The target is a DUF6082 family protein from Streptomyces hydrogenans.

Target sequence: MKTSTAILVATAVAAAGFWRAGNWRRQSLRLAEEQHQQQLRLGTARLHQEMLTSMEADPEHWAIWAKDGRSPEQMGEFIRVNKQISYHHVSFELGLVTEAELRVRARSVMERDAVRRFWADTRAFRAEETQSPLTTMFMEIFDREYVAAILRVSKAVTEKASA

Starting nanobody, numbered sequentially along the chain: QVQLQESGGGLVQPGGSLRLSCAASGSISGIIGRGWYRQPPGKQREWVATIIIYGQIEYADSVKGRFAISRDNAKNTVYLQMNDLKPEDTAVYYCNAHLDNGQSWGQGTQVTVSS

Here is the predicted structure of the unmutated complex.
């Protein structure tokens, strides 16, 4: 009877140890996969930034990349804005900024006319191509601040015209 | 091209209510905000209320608590419920739609608050 109790306790302790070891191994595998995916995202973002930097440094070819009547100078402007927005996107996807901080950054960049023009040209395409929950959230945060900025500018223009 | 048509204006006694409607047609997918402005007799046009595509609503201080803006996306229609109307609410009411590169306006509907 005391021996039976000792066997049951020892079995319970061993079973708990197996569950803890199994849980920690599963956690470690999940973390490794998450780190691998983050490394892939960072590597891809670096390649994209390098491509945009190469395009920005090659004004002779801005006309080739320009579409819908954009001048080469407007294309250079769009490349620079795209670099900035892509940086904020990757920073958010990697968990380096919170939603609240992203909103502040979005509000700041949307005060620039060049950023609003770029966003206006690309927002429908971005909405159609959104694939992940974090990219969807990023797009929604930036689009909310874009709309707010457009409306602030429109109200100011309307009030000035009425005066 | 966005076309806006207001309806629902009229004559009402002080303390009364009216509901304005604004139906949108044409290229409506580019609209990022809908709103109401008014022009009182002999005064410049003033902002009344705005609803943006994300659902946030703002009101001018003069109408807060008395006016309510709402929308019906299935009908592409925005409403302005005006309660506790006062003589100073007498104006031509215009709806508008904000787009990325400008605004569209309706023709206006007269609201008169008089005894």
């Amino acid at each position: 009877m005391k021996t039976s109790t000792a066997i049951l306790v020892a079995t319970a302790v061993a079973a708990a140890g197996f569950w803890r070891a199994g849980n920690w191994r599963r956690q470690s595998l999940r973390l490794a996969e998450e780190q691998h995916q983050q490394q892939l995202r960072l590597g891809t973002a670096r390649l994209h930034q390098e491509m945009l930097t190469s395009m920005e440094a090659d004004p002779e070819h801005w006309a080739i990349w320009a579409k819908d009547g954009r001048s080469p100078e407007q294309m250079g402007e769009f490349i620079r804005v795209n670099k900035q927005i892509s940086y904020h996107h990757v920073s958010f996807e990697l968990g380096l900024v919170t939603e609240a901080e992203l909103r502040v950054r979005a509000r700041s960049v949307m005060e620039r006319d060049a950023v609003r023009r770029f966003w206006a040209d690309t927002r429908a395409f971005r909405a159609e191509e959104t694939q992940s929950p974090l990219t969807t959230m990023f797009m929604e945060i930036f689009d909310r601040e874009y709309v707010a900025a457009i409306l602030r500018v429109s109200k100011a223009v309307t009030e000035k015209a009425s005066a | 091209q966005v076309q806006l048509q207001e309806s629902g204006g009229g004559l009402v006694q002080p303390g009364g209510s009216l509901r304005l409607s604004c139906a949108a047609s044409g290229s409506i997918s580019g609209i990022i905000g809908r709103g109401w402005y008014r022009q009182p007799p002999g005064k410049q046009r003033e902002w009344v209320a705005t609803i943006i595509i994300y659902g946030q609503i703002e009101y001018a201080d003069s109408v807060k608590g008395r006016f309510a803006i709402s929308r019906d996306n299935a009908k592409n229609t925005v409403y302005l419920q005006m309660n506790d109307l006062k003589p100073e609410d007498t104006a031509v009411y215009y709806c508008n739609a904000h787009l990325d590169n400008g605004q569209s306006w309706g023709q206006g509907t007269q609201v008169t608050v008089s005894s």

All structures and binding outcomes here come from computation, and none has been measured.

## Trial 1: position 54

Q: The binder's Tyr54, in CDR2, hydrogen-bonds to target Asp143 and packs against Asp143 and Arg144. True or false: with proline in place of Tyr54, predicted binding would surpass that of the parent, meaning the best design so far.

A: False, it is predicted to underperform, and the starting design remains the parent. No reliable pose emerges. Proline lacks tyrosine's reach and hydroxyl, and may also constrain the loop.

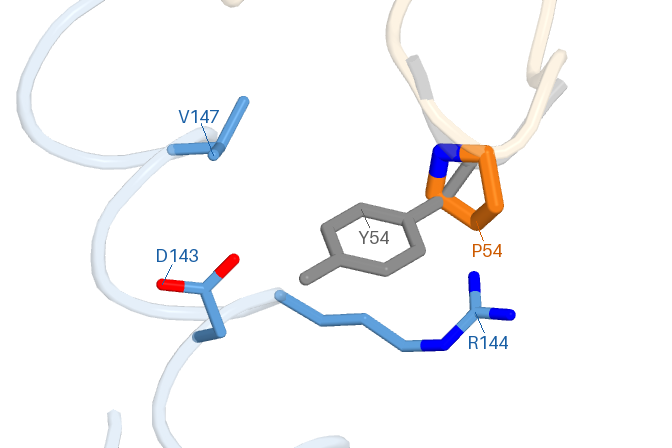
Proline in place of Tyr54, laid onto the parent's pose near Asp143, Arg144 and Val147, with the old side chain gray, the new one orange and target residues blue. In every panel, a dashed line is a polar contact in that particular model; a bond that most other predictions lack is treated as absent in the text.

## Trial 2: position 54

Q: Hypothetically, would alanine in place of Tyr54, the binder's contact with target Asp143 and Arg144, make predicted binding worse or better?

A: Worse, so the parent stays. Again the pose is uncertain. Alanine puts little constraint on a backbone, which suggests that losing the ring and hydroxyl is costly in itself.

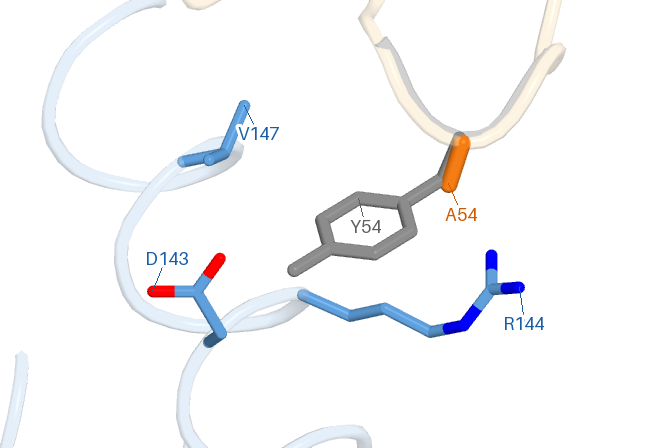
Alanine in place of Tyr54, laid onto the parent's pose near target Asp143, Arg144 and Val147.

## Trial 3: positions 53 and 54

Q: The binder's Ile53 grazes target Arg123, Asp143 and Val147, while Tyr54 rests on Asp143 and Arg144. Is a variant with lysine in place of Ile53 and serine in place of Tyr54 a stronger predicted binder than the parent?

A: No, weaker, and neither substitution is kept. It cannot be placed with confidence. Serine's hydroxyl may fall short of Asp143, and lysine may bring positive charge near Arg123, but their effects cannot be separated.

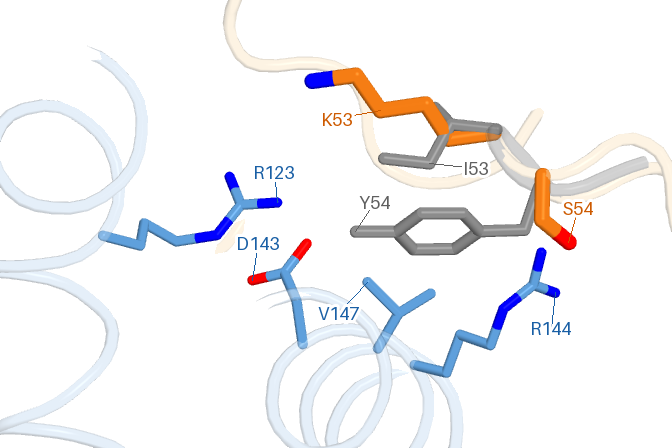
Lysine in place of Ile53 and serine in place of Tyr54, laid onto the parent's pose near target Arg123, Asp143, Arg144 and Val147.

## Trial 4: position 99

Q: Leu99, in the binder's CDR3, only brushes target Ile150. True or false: a variant with phenylalanine in place of Leu99 would outperform the parent in predicted binding.

A: True, it is predicted to outperform it and becomes the parent. Phe99 also only brushes Ile150, so the contacts do not explain the gain.

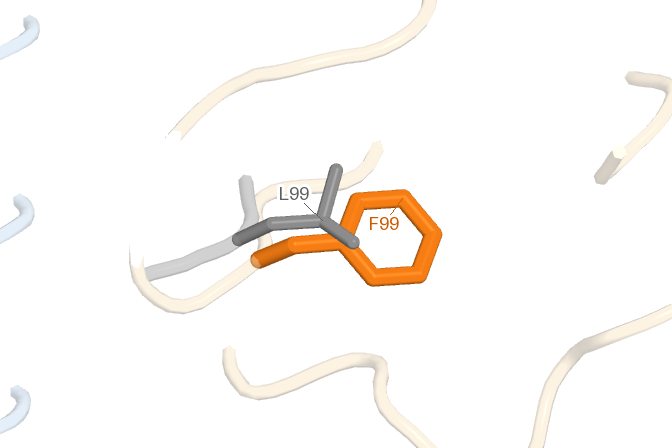
Phenylalanine in place of Leu99, with no target residue close enough to be drawn.

## Trial 5: position 32

Q: Ile32, in the binder's CDR1, packs against target Val147 and Ile150. Hypothetically, would phenylalanine in place of Ile32 make predicted binding worse or better?

A: Far worse, and the parent stays. No trustworthy pose is found. Both side chains are hydrophobic, so shape is the likely problem: a broad, rigid ring may not fit against this stretch of helix.

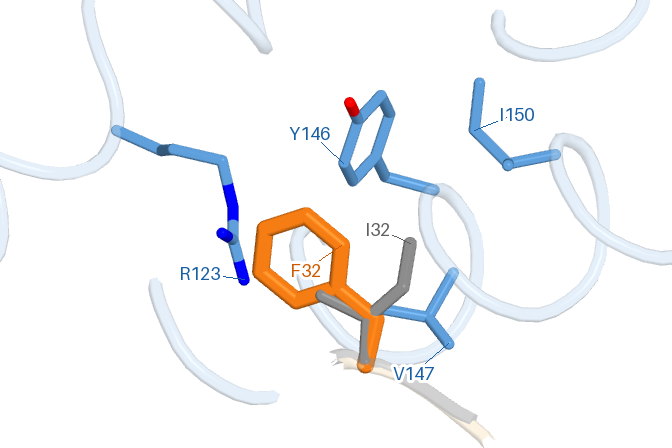
Phenylalanine in place of Ile32, laid onto the parent's pose near target Arg123, Tyr146, Val147 and Ile150.

## Trial 6: position 100

Q: Asp100, in the binder's CDR3, forms a salt bridge with target Arg123, hydrogen-bonds to Tyr146, and packs against Ala120 and Tyr146. Is a variant with isoleucine in place of Asp100 a stronger predicted binder than the parent?

A: No, much weaker, so Asp100 stays. The variant has no dependable pose. Isoleucine's side chain cannot hydrogen-bond, and probably leaves polar target groups covered without a partner.

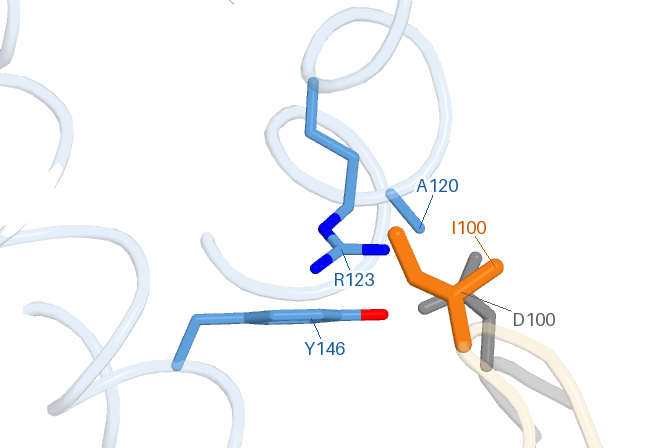
Isoleucine in place of Asp100, laid onto the parent's pose near target Ala120, Arg123 and Tyr146.

## Trial 7: position 56

Q: Gln56, in the binder's CDR2, makes no lasting contact with the target. True or false: a variant with aspartate in place of Gln56 would beat the parent in predicted binding.

A: True, it is predicted to do better, and Asp56 is carried forward. It forms a salt bridge with target Arg144, and the binder's Thr50 now packs against target Leu151. The new charge pair, at an arginine already touched by Tyr54, is the likely source of the gain.

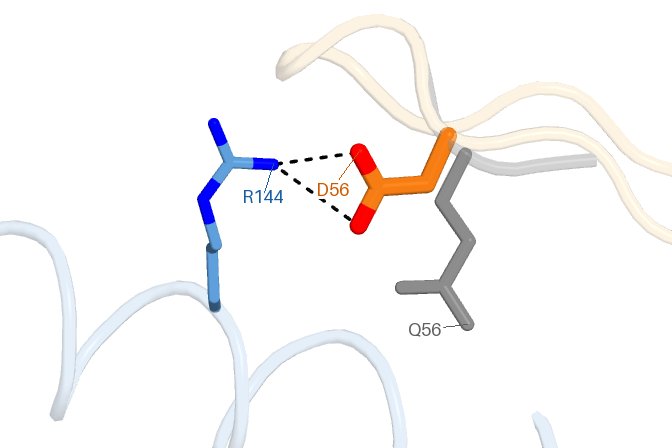
Aspartate in place of Gln56, beside target Arg144.

## Trial 8: positions 58 and 101

Q: Neither Glu58 in the binder's CDR2 nor Asn101 in its CDR3 touches the target consistently. Hypothetically, would aspartate in place of Glu58, together with tyrosine in place of Asn101, make predicted binding worse or better?

A: Better, and both enter the parent. Tyr101 packs against target Ala120 and hydrogen-bonds to Asp121, while Asp58 has no stable contact. Tyrosine's length plausibly extends the interface, although the gain belongs to the pair because neither substitution is tested alone.

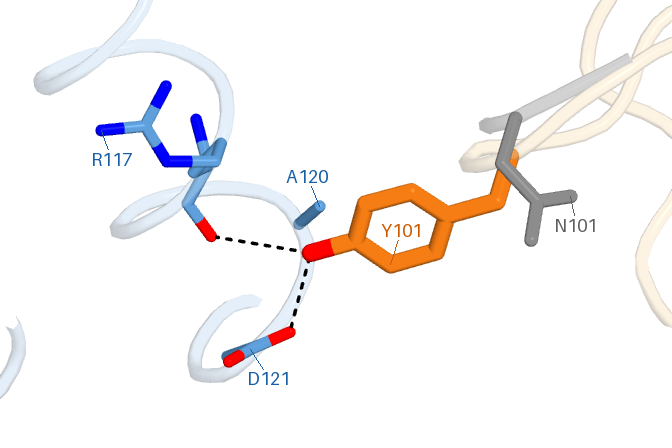
Tyrosine in place of Asn101, near target Arg117, Ala120 and Asp121.

## Trial 9: position 100

Q: The binder's Asp100 touches target Ala120 and Tyr146 and pairs its charge with Arg123. Is a variant with asparagine in place of Asp100 a stronger predicted binder than the parent?

A: No, about equivalent, and the parent stays. Asn100 loses the salt bridge but keeps the packing on Ala120 and the hydrogen bond to Tyr146. Set beside the isoleucine result, this suggests that a small, hydrogen-bonding side chain matters more here than charge.

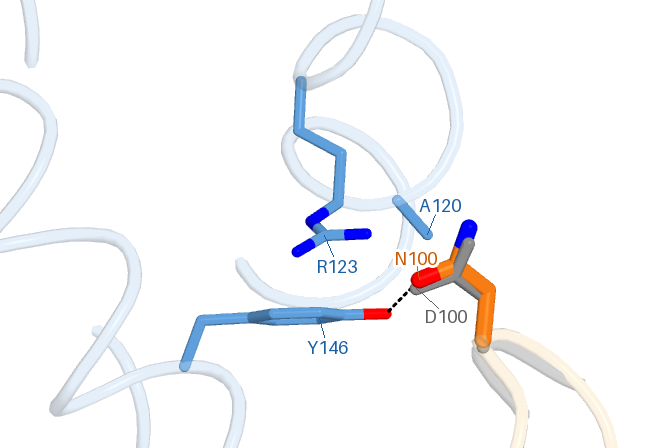
Asparagine in place of Asp100, near target Ala120, Arg123 and Tyr146.

## Trial 10: position 52

Q: Ile52, in the binder's CDR2, packs against target Val147. True or false: a variant with serine in place of Ile52 would outperform the parent in predicted binding.

A: True, it is predicted to outperform it, and Ser52 is adopted. Serine only grazes target Val147 and Leu151, but the binder's Ile53 and Tyr54 now both pack against Val147. The smaller residue may let the loop settle closer. That apparently outweighs the binder's lost contacts: Gln44 with target Ser162, Tyr54 with Glu140, and Gln103's hydrogen bond to Ser154.

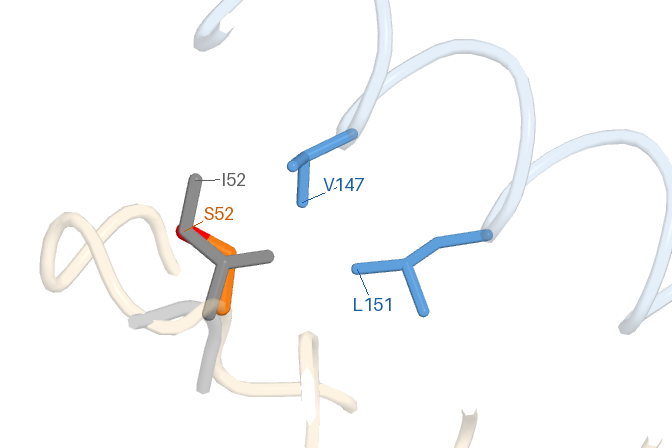
Serine in place of Ile52, near target Val147 and Leu151.

## Trial 11: position 58

Q: The binder's Asp58 now lightly touches target Lys155. Hypothetically, would glycine in place of Asp58 make predicted binding worse or better?

A: Neither, so Asp58 stays. Gly58 makes no persistent contact, while the binder's Gln44 and Gln103 regain their contacts with target Ser162 and Ser154. The side chain at position 58 seems to contribute little.

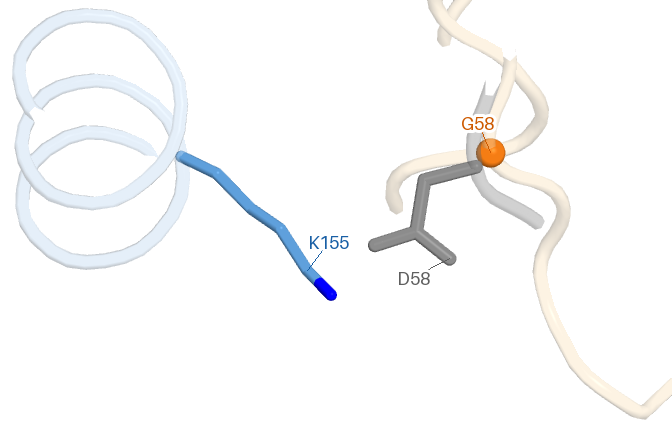
Glycine in place of Asp58, near target Lys155.

## Trial 12: position 32

Q: The binder's Ile32 lies against target Val147 and Ile150. Is a variant with valine in place of Ile32 a stronger predicted binder than the parent?

A: No, roughly equivalent, and Ile32 is retained. Val32 packs on Val147 but no longer on Ile150, and the binder's Gln44 picks up target Ser162. This site appears to tolerate a slightly smaller branched residue far more readily than phenylalanine's ring.

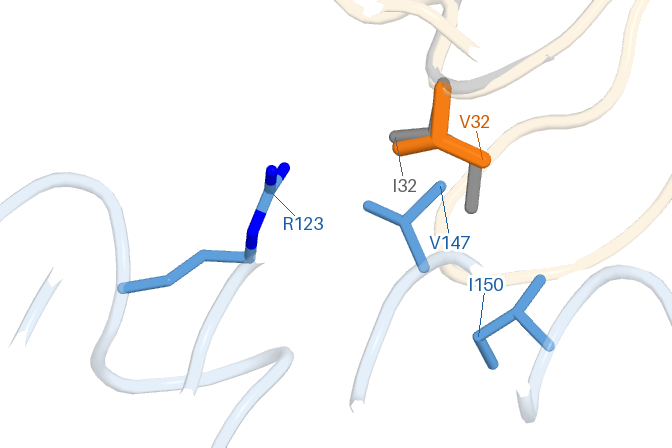
Valine in place of Ile32, near target Arg123, Val147 and Ile150.

## Trial 13: position 54

Q: The binder's Tyr54 hydrogen-bonds to target Asp143 and now packs against Asp143, Arg144 and Val147. True or false: a variant with isoleucine in place of Tyr54 would surpass the parent in predicted binding.

A: False, it is predicted to fall far short, and the parent stays. Ile54 keeps only the packing on Arg144, and the binder's Ile32 loses Val147. Contacts gained by the binder's Gln44, Asp100 and Gln103 do not compensate. Hydrophobic bulk alone seems a poor replacement for a flat ring with a hydroxyl.

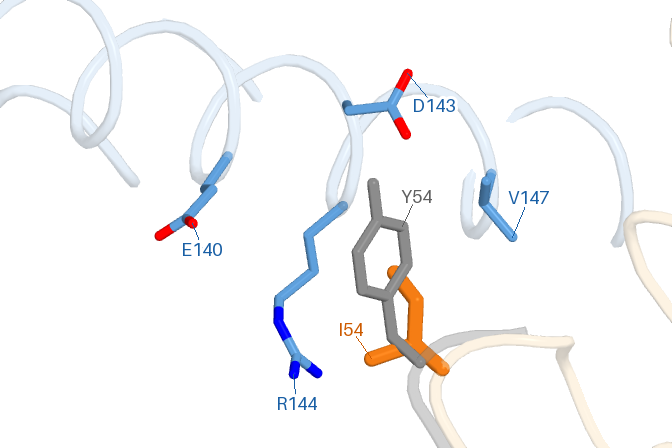
Isoleucine in place of Tyr54, near target Glu140, Asp143, Arg144 and Val147.

## Trial 14: position 54

Q: Hypothetically, would glycine in place of Tyr54, which spans target Asp143, Arg144 and Val147, make predicted binding worse or better?

A: Worse, so Tyr54 stays. Gly54 holds no target contact, and the binder's Ile53 stops packing on Val147, suggesting that tyrosine also helps seat its neighbor. The contacts do not clearly explain why glycine costs less than isoleucine.

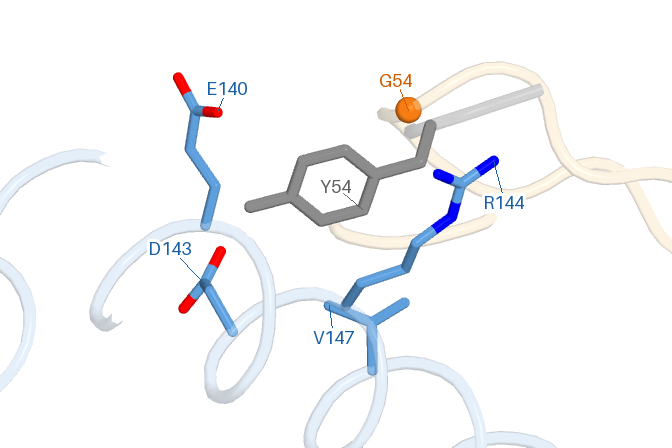
Glycine in place of Tyr54, near target Glu140, Asp143, Arg144 and Val147.

## Trial 15: positions 54 and 101

Q: The binder's Tyr54 contacts target Asp143, Arg144 and Val147, and its Tyr101 contacts Ala120 and Asp121. Is a variant with arginine in place of Tyr54 and threonine in place of Tyr101 a stronger predicted binder than the parent?

A: No, far weaker, and neither is kept. Arg54 packs on Asp143 and Arg144 and forms a salt bridge with Asp143, but its positive charge sits close to that of Arg144. Thr101 has no lasting contact. The binder's Asp100 loses target Ala120 and the Arg123 salt bridge, while Gln44 gains Ser162. Charge repulsion and a loosened CDR3 may both contribute, in unknown proportion.

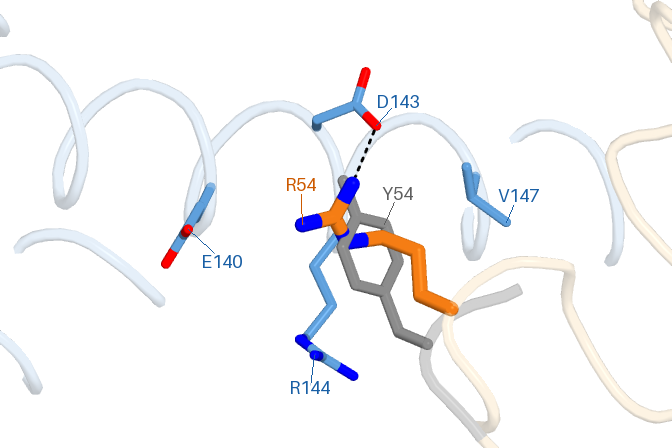
Arginine in place of Tyr54, near target Glu140, Asp143, Arg144 and Val147.

## What the target wants

The best design overall comes from trial 10 and carries Ser52, Asp56, Asp58, Phe99 and Tyr101. It is predicted to bind far better than the starting nanobody, with a confidently modelled interface.

Final sequence: QVQLQESGGGLVQPGGSLRLSCAASGSISGIIGRGWYRQPPGKQREWVATISIYGDIDYADSVKGRFAISRDNAKNTVYLQMNDLKPEDTAVYYCNAHFDYGQSWGQGTQVTVSS

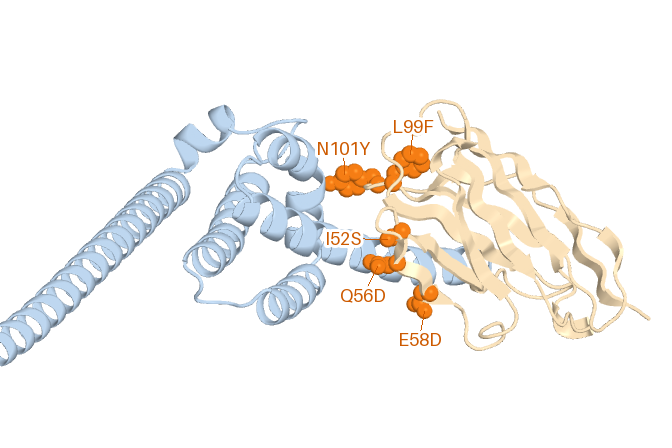
The final complex, with the target pale blue, the binder pale orange and the side chains that differ from the start shown as orange spheres.

On this largely helical surface, the predictions favor hydrophobic packing flanked by polar contacts. In CDR1, they favor isoleucine or valine at position 32 against target Val147. In CDR2, they favor tyrosine at 54 for target Asp143 and Arg144, aspartate at 56 for Arg144, and a small serine at 52, which may let Ile53 and Tyr54 reach Val147. Position 58 appears permissive.

In CDR3, they favor aspartate or asparagine at 100 to hydrogen-bond with target Tyr146. Phe99 helps for unclear reasons, and Tyr101, which reaches target Ala120 and Asp121, is supported only by paired substitutions. The binder's Thr50 and His98 cover target Leu151, while Tyr37, Gln44, Arg45, Trp47, Gln103 and Trp105 meet the target from Lys155 to Ala163; none of these positions is varied.

The predictions argue against a bulky ring at binder position 32, a hydrophobic residue like isoleucine at 100, and giving up Tyr54, since every variant lacking it is expected to bind more weakly than its parent.